# Design review: a minibinder for a UBC core domain-containing protein

The target is a UBC core domain-containing protein from Cafeteria roenbergensis.

Target sequence: MAAATSGTGFDRAGALRRQANEPKQWSKPAFASATGGCTVELGTNAAGEPDVLQPTLLVPGAETYSIGGDVRPSPWAGRSFRVKVQLHESYPFKGPETGDIVFVDVPFHPNVMPDGSLCCDGLDWKPVKGLKHIAQFVQEALSQPSKDHFINADAGKLLGEDLAAFETKARTGDKRA

Starting binder: GYTQEDLNNGVEDMIDVLKKRLEKDDKEKLRKTLKEVREDYEDIKDETENKELQRELRKYMRMAEEKLRQ

This is the structural model for those sequences.
Amino acid sequence: MAAATSGTGFDRAGALRRQANEPKQWSKPAFASATGGCTVELGTNAAGEPDVLQPTLLVPGAETYSIGGDVRPSPWAGRSFRVKVQLHESYPFKGPETGDIVFVDVPFHPNVMPDGSLCCDGLDWKPVKGLKHIAQFVQEALSQPSKDHFINADAGKLLGEDLAAFETKARTGDKRA
Amino acid sequence: GYTQEDLNNGVEDMIDVLKKRLEKDDKEKLRKTLKEVREDYEDIKDETENKELQRELRKYMRMAEEKLRQ
């Protein structure tokens, strides 16, 4: 097997500085204010210990969303969504990739796969970004569904063909407890 | 958008990793780190306002450059 070679010069020492310090900010009011009310719970590693590389976001649905340039009442308003985020061991020097941002409470949404995976094409990761920018990206995805990233064919089709039916289904959810 | 706090934390990360590489005797890792720091700083240098931190980062970048020439 060929060994994969990283192109970065960073080691875990620099990543560990951020990973030790940034989580202290996740419970502060400024985090919620910057992220439209998101809160953070830590996941656990394989040994069952808290893991700062596995935060779960609790993301409130915005009151409105944008469809085709129109602003409408959001079908997700008044709800909150748990979103698991897997951070790379070299965080923040490497950001989330496909499969790293996953809704546990899965919305019926054109940019969210039925398994909960969020399309990450618009994140444009830079090492100066942090978890709050990931949270903002998730909220933006909910409030601005993008036709360029319709990865859920059923949701995208219904949105395009019958907006009222789409909003009814999105509001009541397609999920089962 | 980035706040100045975001930008300052990023520059402090860059300074910290360069300092740690300069304490070690591994020029190949230092070279890789310096390359990445230059690229990351270039992305944000026009947005940062804390001149003291920028000056400190450039100091460590110059130290890395000098060590790599030896």

All structures and outcomes here are computed rather than measured, with each effect drawn from a comparison of predicted interfaces.

## Trial 1

V17T, E36R and D40S together reduce predicted binding relative to the starting design. Beforehand, binder Val17 and Glu36 both rest against target Phe10, while binder Asp40 meets target Pro127. The variant cannot be placed reliably, so its contacts are unknown, but a polar threonine may suit the phenyl ring less well than valine.

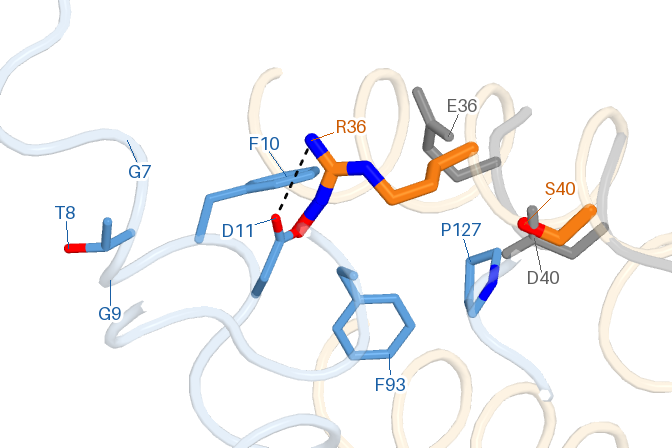
Binder edits E36R and D40S near target Phe10 and Pro127, with old side chains in gray, new ones in orange and target residues in blue. Here and below, any dashes link polar atoms that lie close in one sampled model; the text counts only contacts that most of the models share.

## Trial 2

D6V, L7V and K20R, also made on the starting design, are strongly disfavored by the calculation. No dependable binding position emerges. Binder Leu7 and Lys20 only graze the target before the edits, whereas binder Asp6 forms a salt bridge with target Lys132. Valine cannot supply that charge, which makes D6V the likeliest cause.

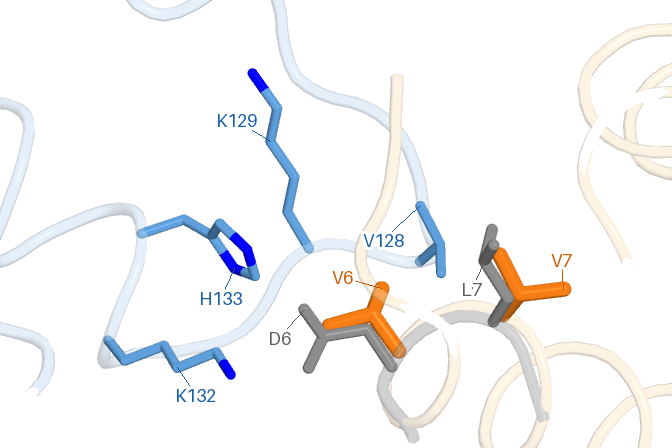
D6V and L7V, overlaid on the earlier pose, near target Val128 and Lys132.

## Trial 3

With E12Q, K32R and T33V, predicted binding is greatly reduced. In the starting design, binder Glu12 pairs with target Arg17, and binder Thr33 hydrogen-bonds to the backbone of target Gly9, which binder Lys32 also touches. The edits remove both the acid and the hydroxyl, but the new placement is too uncertain to show what matters.

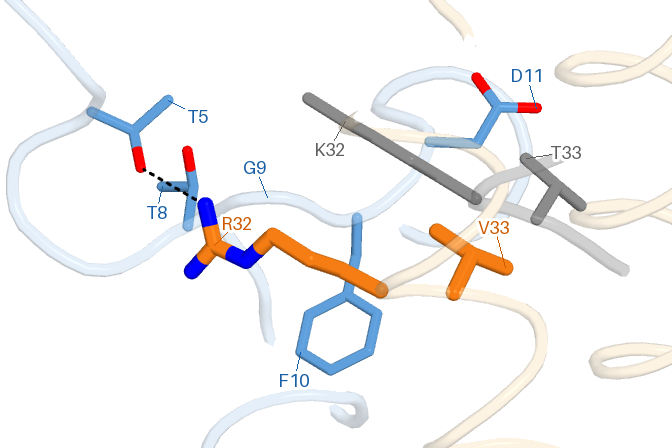
T33V and K32R beside target Thr8, Gly9 and Phe10.

## Trial 4

L7K, E12R and D13Q sharply reduce predicted binding. Binder Glu12 and Asp13 originally form salt bridges with target Arg17, and Asp13 also reaches target Arg18. The variant has no trustworthy pose. Removing two acids while adding positive charge plausibly leaves these arginines poorly compensated.

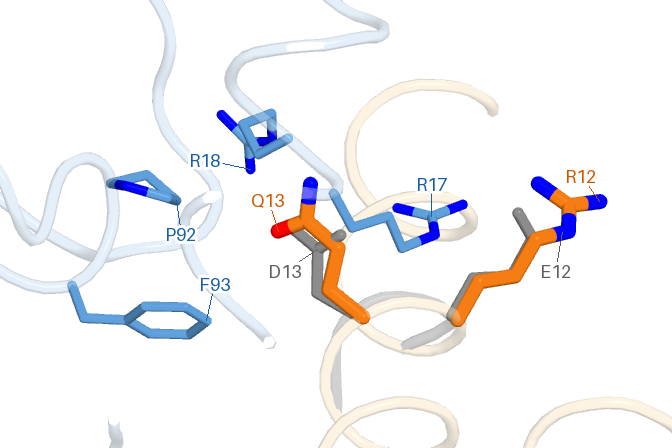
D13Q and E12R, overlaid on the earlier pose, near target Arg17, Arg18 and Phe93.

## Trial 5

G10A and D40W improve predicted binding. Binder Gly10 only brushes target Val128, and alanine adds a methyl group that sits against it. Binder Trp40 keeps the aspartate's contact with target Pro127 and extends to target Phe10 and Phe93. Covering more nonpolar surface probably outweighs the loss of the salt bridge between binder Asp43 and target Lys126, although the two contributions cannot be separated. Both edits are carried forward in the best design so far.

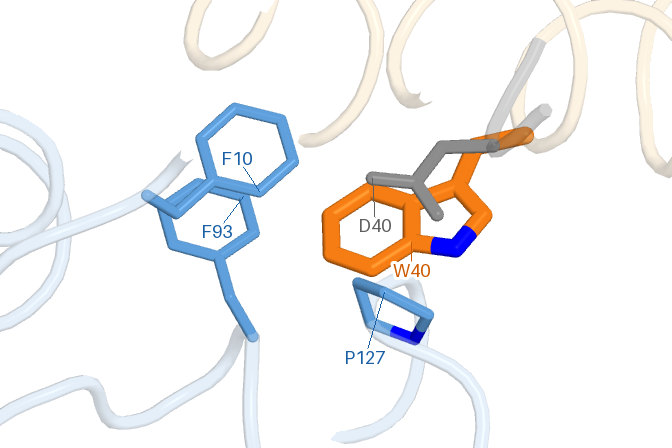
D40W among target Phe10, Phe93 and Pro127.

## Trial 6

The pair A10P and D13N is heavily disfavored by the calculation. The binder no longer settles into a reliable position. Proline probably distorts its first helix where Ala10 meets target Val128, and asparagine lacks the charge with which binder Asp13 engages target Arg17 and Arg18. Either could account for the result.

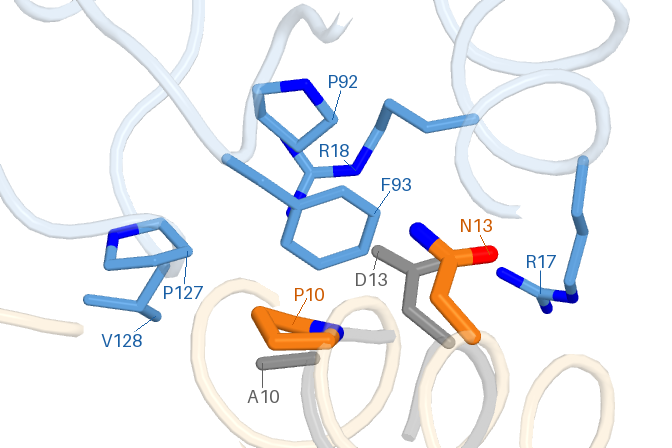
D13N and A10P, overlaid on the earlier pose, near target Arg17, Arg18 and Val128.

## Trial 7

After N9E and E12P, predicted binding is much reduced. In the best design so far, binder Asn9 hydrogen-bonds to target Arg17 and binder Glu12 forms a salt bridge with it. The new contacts are uncertain, but proline cannot donate a backbone hydrogen bond, so a disturbed helix is again a reasonable explanation.

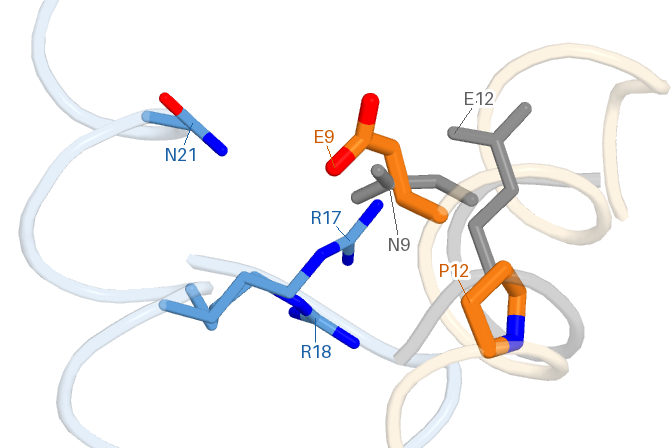
N9E and E12P beside target Arg17, Arg18 and Asn21.

## Trial 8

E12K, V17E and E36I reduce predicted binding by a wide margin. Binder Lys12 brings a like charge close to target Arg17. Binder Glu17 gains a hydrogen bond to the backbone of target Gly14 but puts an acid against target Phe10, probably at a cost in lost hydration. Binder Ile36 only skims the surface, giving up the glutamate's hydrogen bond to the backbone of target Gly9. Binder Asp16 does gain a salt bridge to target Arg17, but other contacts disappear, including that of binder Lys29 with target Asp11.

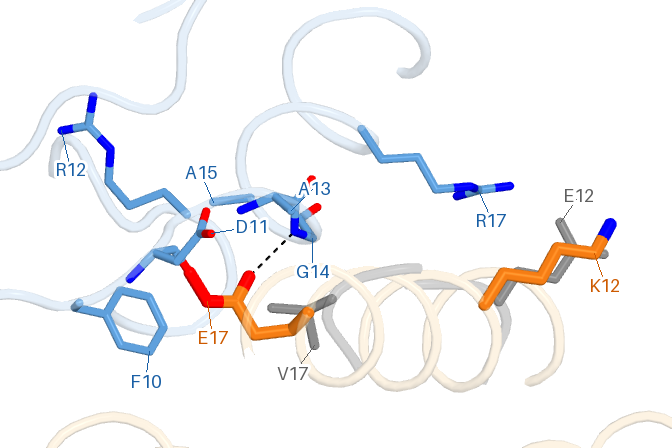
V17E and E12K near target Phe10, Gly14 and Arg17.

## Trial 9

R21N, T33V and W40Y are favored by the calculation. Binder Tyr40 retains the tryptophan's partners, adds target Val128, and hydrogen-bonds to the backbone of target Pro127 and Val128. A ring with a polar tip seems well suited to this loop.

The other edits give up polar contacts. Binder Asn21 loses the arginine's links to target Gly9 and Asp11, and binder Val33 leans on that glycine without the threonine's hydrogen bond. Tyrosine is thus a plausible but unproven source of the gain. All three edits join the best design so far.

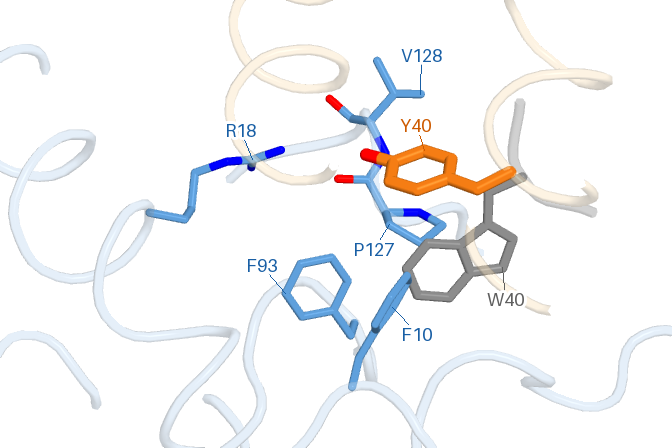
W40Y with target Phe10, Phe93, Pro127 and Val128.

## Trial 10

Introducing E5R, D6N and E36K greatly reduces predicted binding. Binder Glu5 is peripheral, but binder Asp6 pairs with target Lys132, and binder Glu36 hydrogen-bonds to target Thr8 and the backbone of Gly9 and Phe10. The variant's placement is unresolved. Asparagine cannot form the salt bridge and lysine cannot accept those hydrogen bonds, so both may contribute.

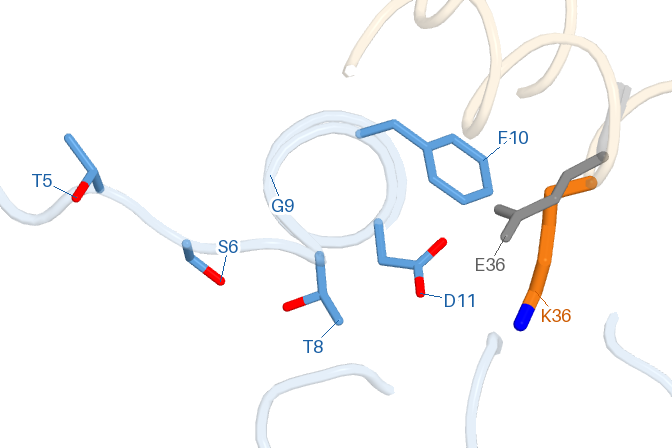
E36K beside target Thr8, Gly9 and Phe10.

## Trial 11

With E12R, K20V and M61I, predicted binding is improved. Binder Arg12 still lies against target Arg17, whose salt bridge passes to binder Asp16. Binder Val20 exchanges the lysine's backbone hydrogen bond for nonpolar contact with target Ala13, and binder position 61 makes no lasting contact in either form.

Elsewhere, binder Tyr2 reaches target His133 and binder Asp13 settles against target Arg18, while binder Tyr40 loses its hydrogen bond to target Pro127. No single edit can be credited, but an acid at binder position 12 is evidently dispensable here. This variant becomes the best design so far.

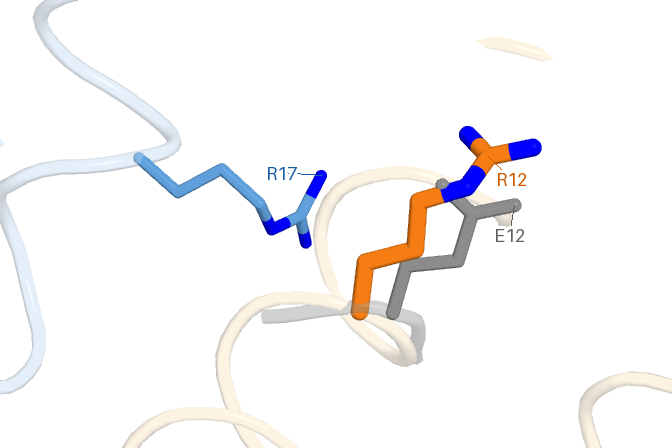
E12R alongside target Arg17.

## Trial 12

R12H and E36V are disfavored by the calculation. Binder His12 stays in touch with target Arg17, but binder Val36 loses the glutamate's contact with target Phe10. Binder Val37 and Tyr40 also come away from that ring. Its reduced coverage may explain the result, despite a new contact between binder Ile44 and target Val128.

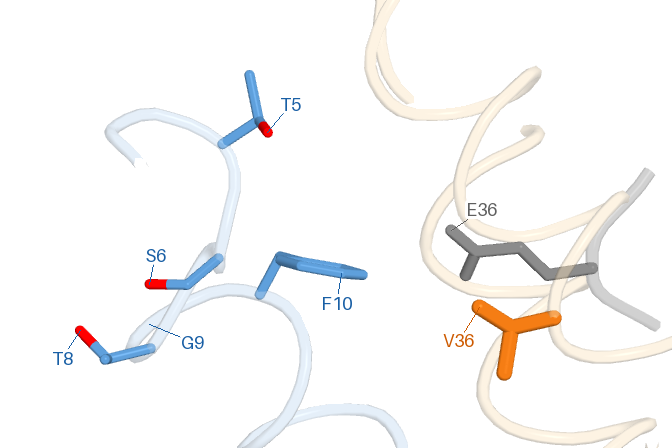
E36V near target Thr8, Gly9 and Phe10.

## Trial 13

Combining Y2E, V17I and E36R reduces predicted binding. Binder Arg36 gains a salt bridge with target Asp11, but binder Glu2 lacks the tyrosine's contact with target His133, and binder Ile17 trades target Gly14 and Phe93 for Ala13 and Arg17. The whole binder shifts, gaining contacts around target Phe10 while its Ala10, Arg12 and Asp13 each lose one. The new interactions apparently do not repay these losses.

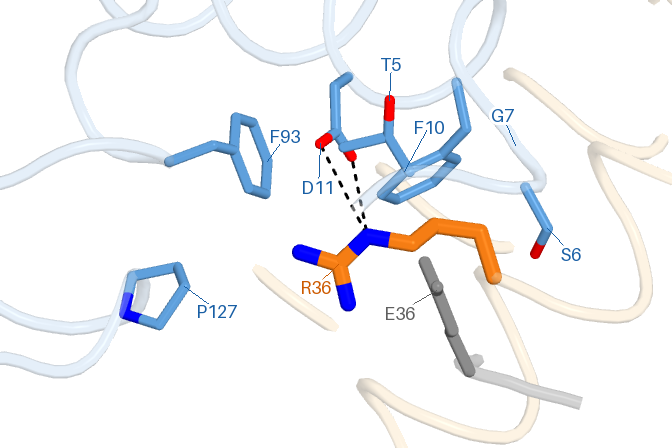
E36R near target Phe10 and Asp11.

## Trial 14

Y2K, L7I and V17W leave predicted binding far below that of the best design so far. Binder Val17 normally fits among target Phe10, Gly14 and Phe93, where tryptophan is probably too bulky. Y2K also removes the ring that lies along target Val128, Lys129 and His133. Without a credible pose for the variant, both explanations remain tentative.

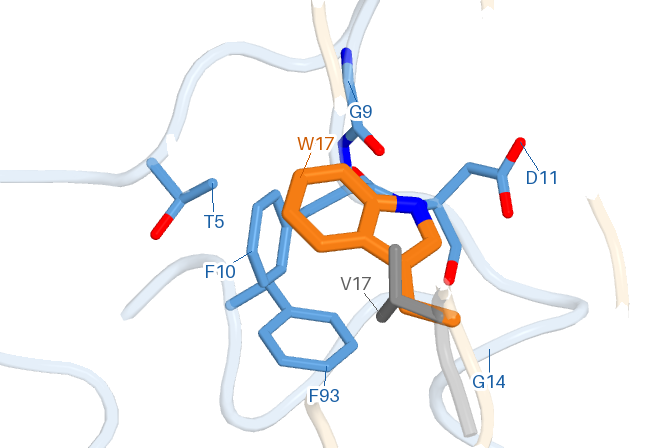
V17W, overlaid on the earlier pose, among target Phe10, Gly14 and Phe93.

## Trial 15

For R12H with V20A, predicted binding is reduced. Binder His12 again preserves contact with target Arg17, while binder Ala20 scarcely reaches target Ala13, the valine's partner. Binder Tyr40 gains contact with target Val128. The shorter side chain at position 20 may be responsible, but R12H also appears in trial 12 and could carry its own cost.

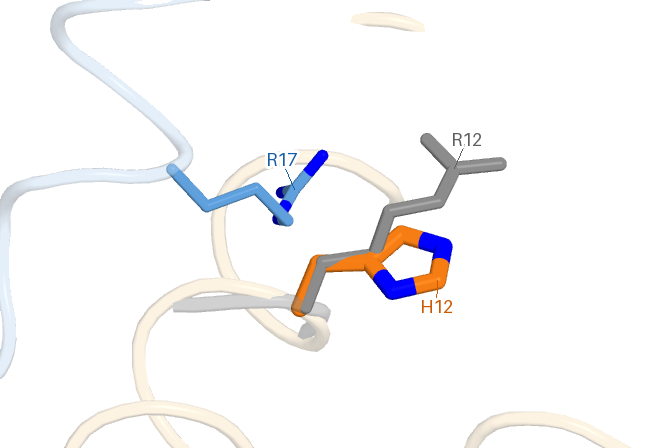
R12H next to target Arg17.

## Trial 16

K29I, K32R and T48V are strongly disfavored by the calculation. Binder Ile29 cannot keep the lysine's salt bridge with target Asp11. Binder position 32 remains marginal, and position 48 has no consistent partner. Farther off, binder Asp13 loses close packing with target Arg18, and binder Tyr40 loses its hydrogen bond to target Val128. The missing salt bridge is the most direct explanation, though perhaps only a partial one.

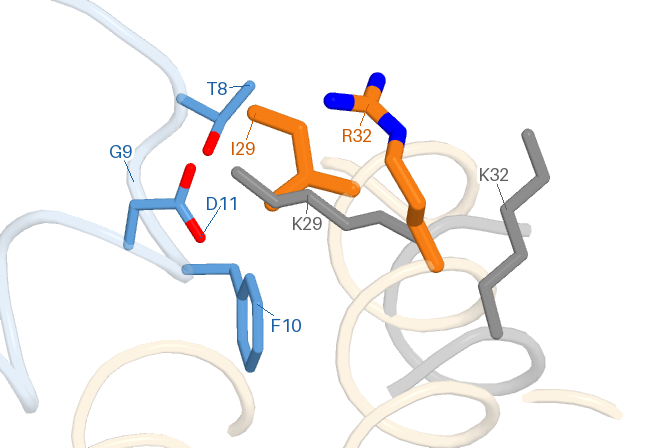
K32R and K29I near target Thr8, Gly9 and Asp11.

## Trial 17

Y2F, D6N and Y40L sharply reduce predicted binding. The variant cannot be positioned with confidence. D6N removes the charge that pairs with target Lys132, Y40L removes the side chain that covers target Phe10 and Pro127 and hydrogen-bonds to Val128, and Y2F deletes a hydroxyl. Any of these may contribute, and none is carried forward.

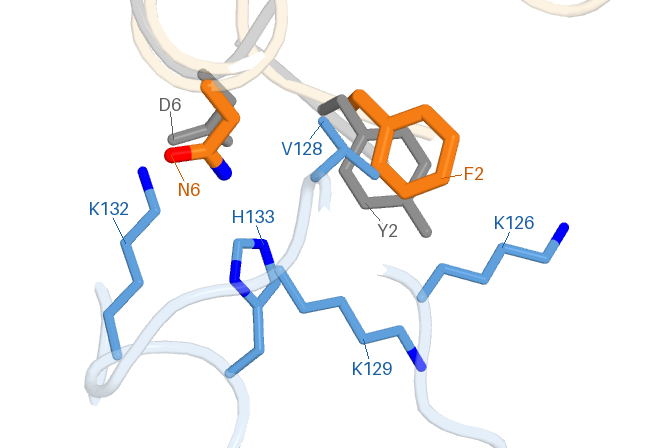
Y2F and D6N, overlaid on the earlier pose, near target Val128, Lys129, Lys132 and His133.

## The final design

The overall best is the design from trial 11, which differs from the start by G10A, E12R, K20V, R21N, T33V, D40Y and M61I. Its predicted binding is greatly improved over the starting design, and its interface is modelled with confidence.

Final binder: GYTQEDLNNAVRDMIDVLKVNLEKDDKEKLRKVLKEVREYYEDIKDETENKELQRELRKYIRMAEEKLRQ

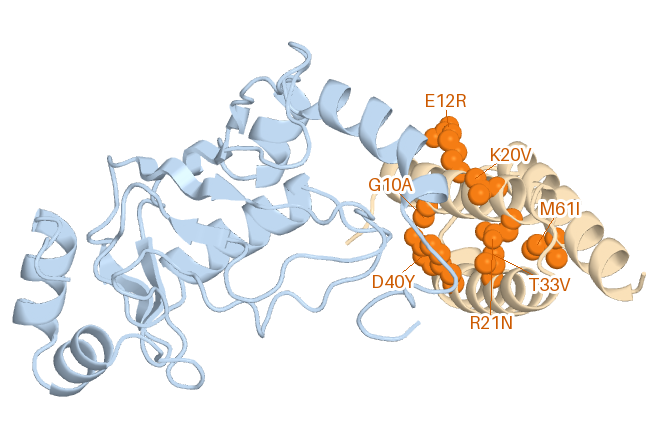
The final complex, with the target in pale blue, the binder in pale orange and side chains that differ from the start as orange spheres.

## What this target wants from a binder

The predictions favor close coverage of the target's nonpolar residues by the binder's first two helices. At binder position 40 they favor an aromatic side chain, with tyrosine covering target Phe10 and Pro127 while hydrogen-bonding to the backbone of Val128. Compact nonpolar residues suit the surrounding sites: binder Ala10 against target Val128, binder Val17 against target Phe10, Gly14 and Phe93, and binder Val20, Val33 and Val37 against target Ala13, Gly9 and Phe10, respectively. Every favored variant also keeps binder Glu36 beside target Phe10, and binder Tyr2 along target Val128, Lys129 and His133.

Around this core, the predictions favor complementary charges: binder Asp6 for target Lys132, binder Asp13 and Asp16 for target Arg18 and Arg17, and binder Lys29 for target Asp11. The starting salt bridges from binder positions 12, 21 and 43 can be given up.

The calculation disfavors variants that neutralize binder Asp6, Asp13 or Lys29, replace Tyr2 or Glu36, put a polar or larger residue at position 17, or introduce proline into the first helix. Because every trial combines edits, these preferences are inferred from groups of changes, and those that recur across trials deserve the most weight.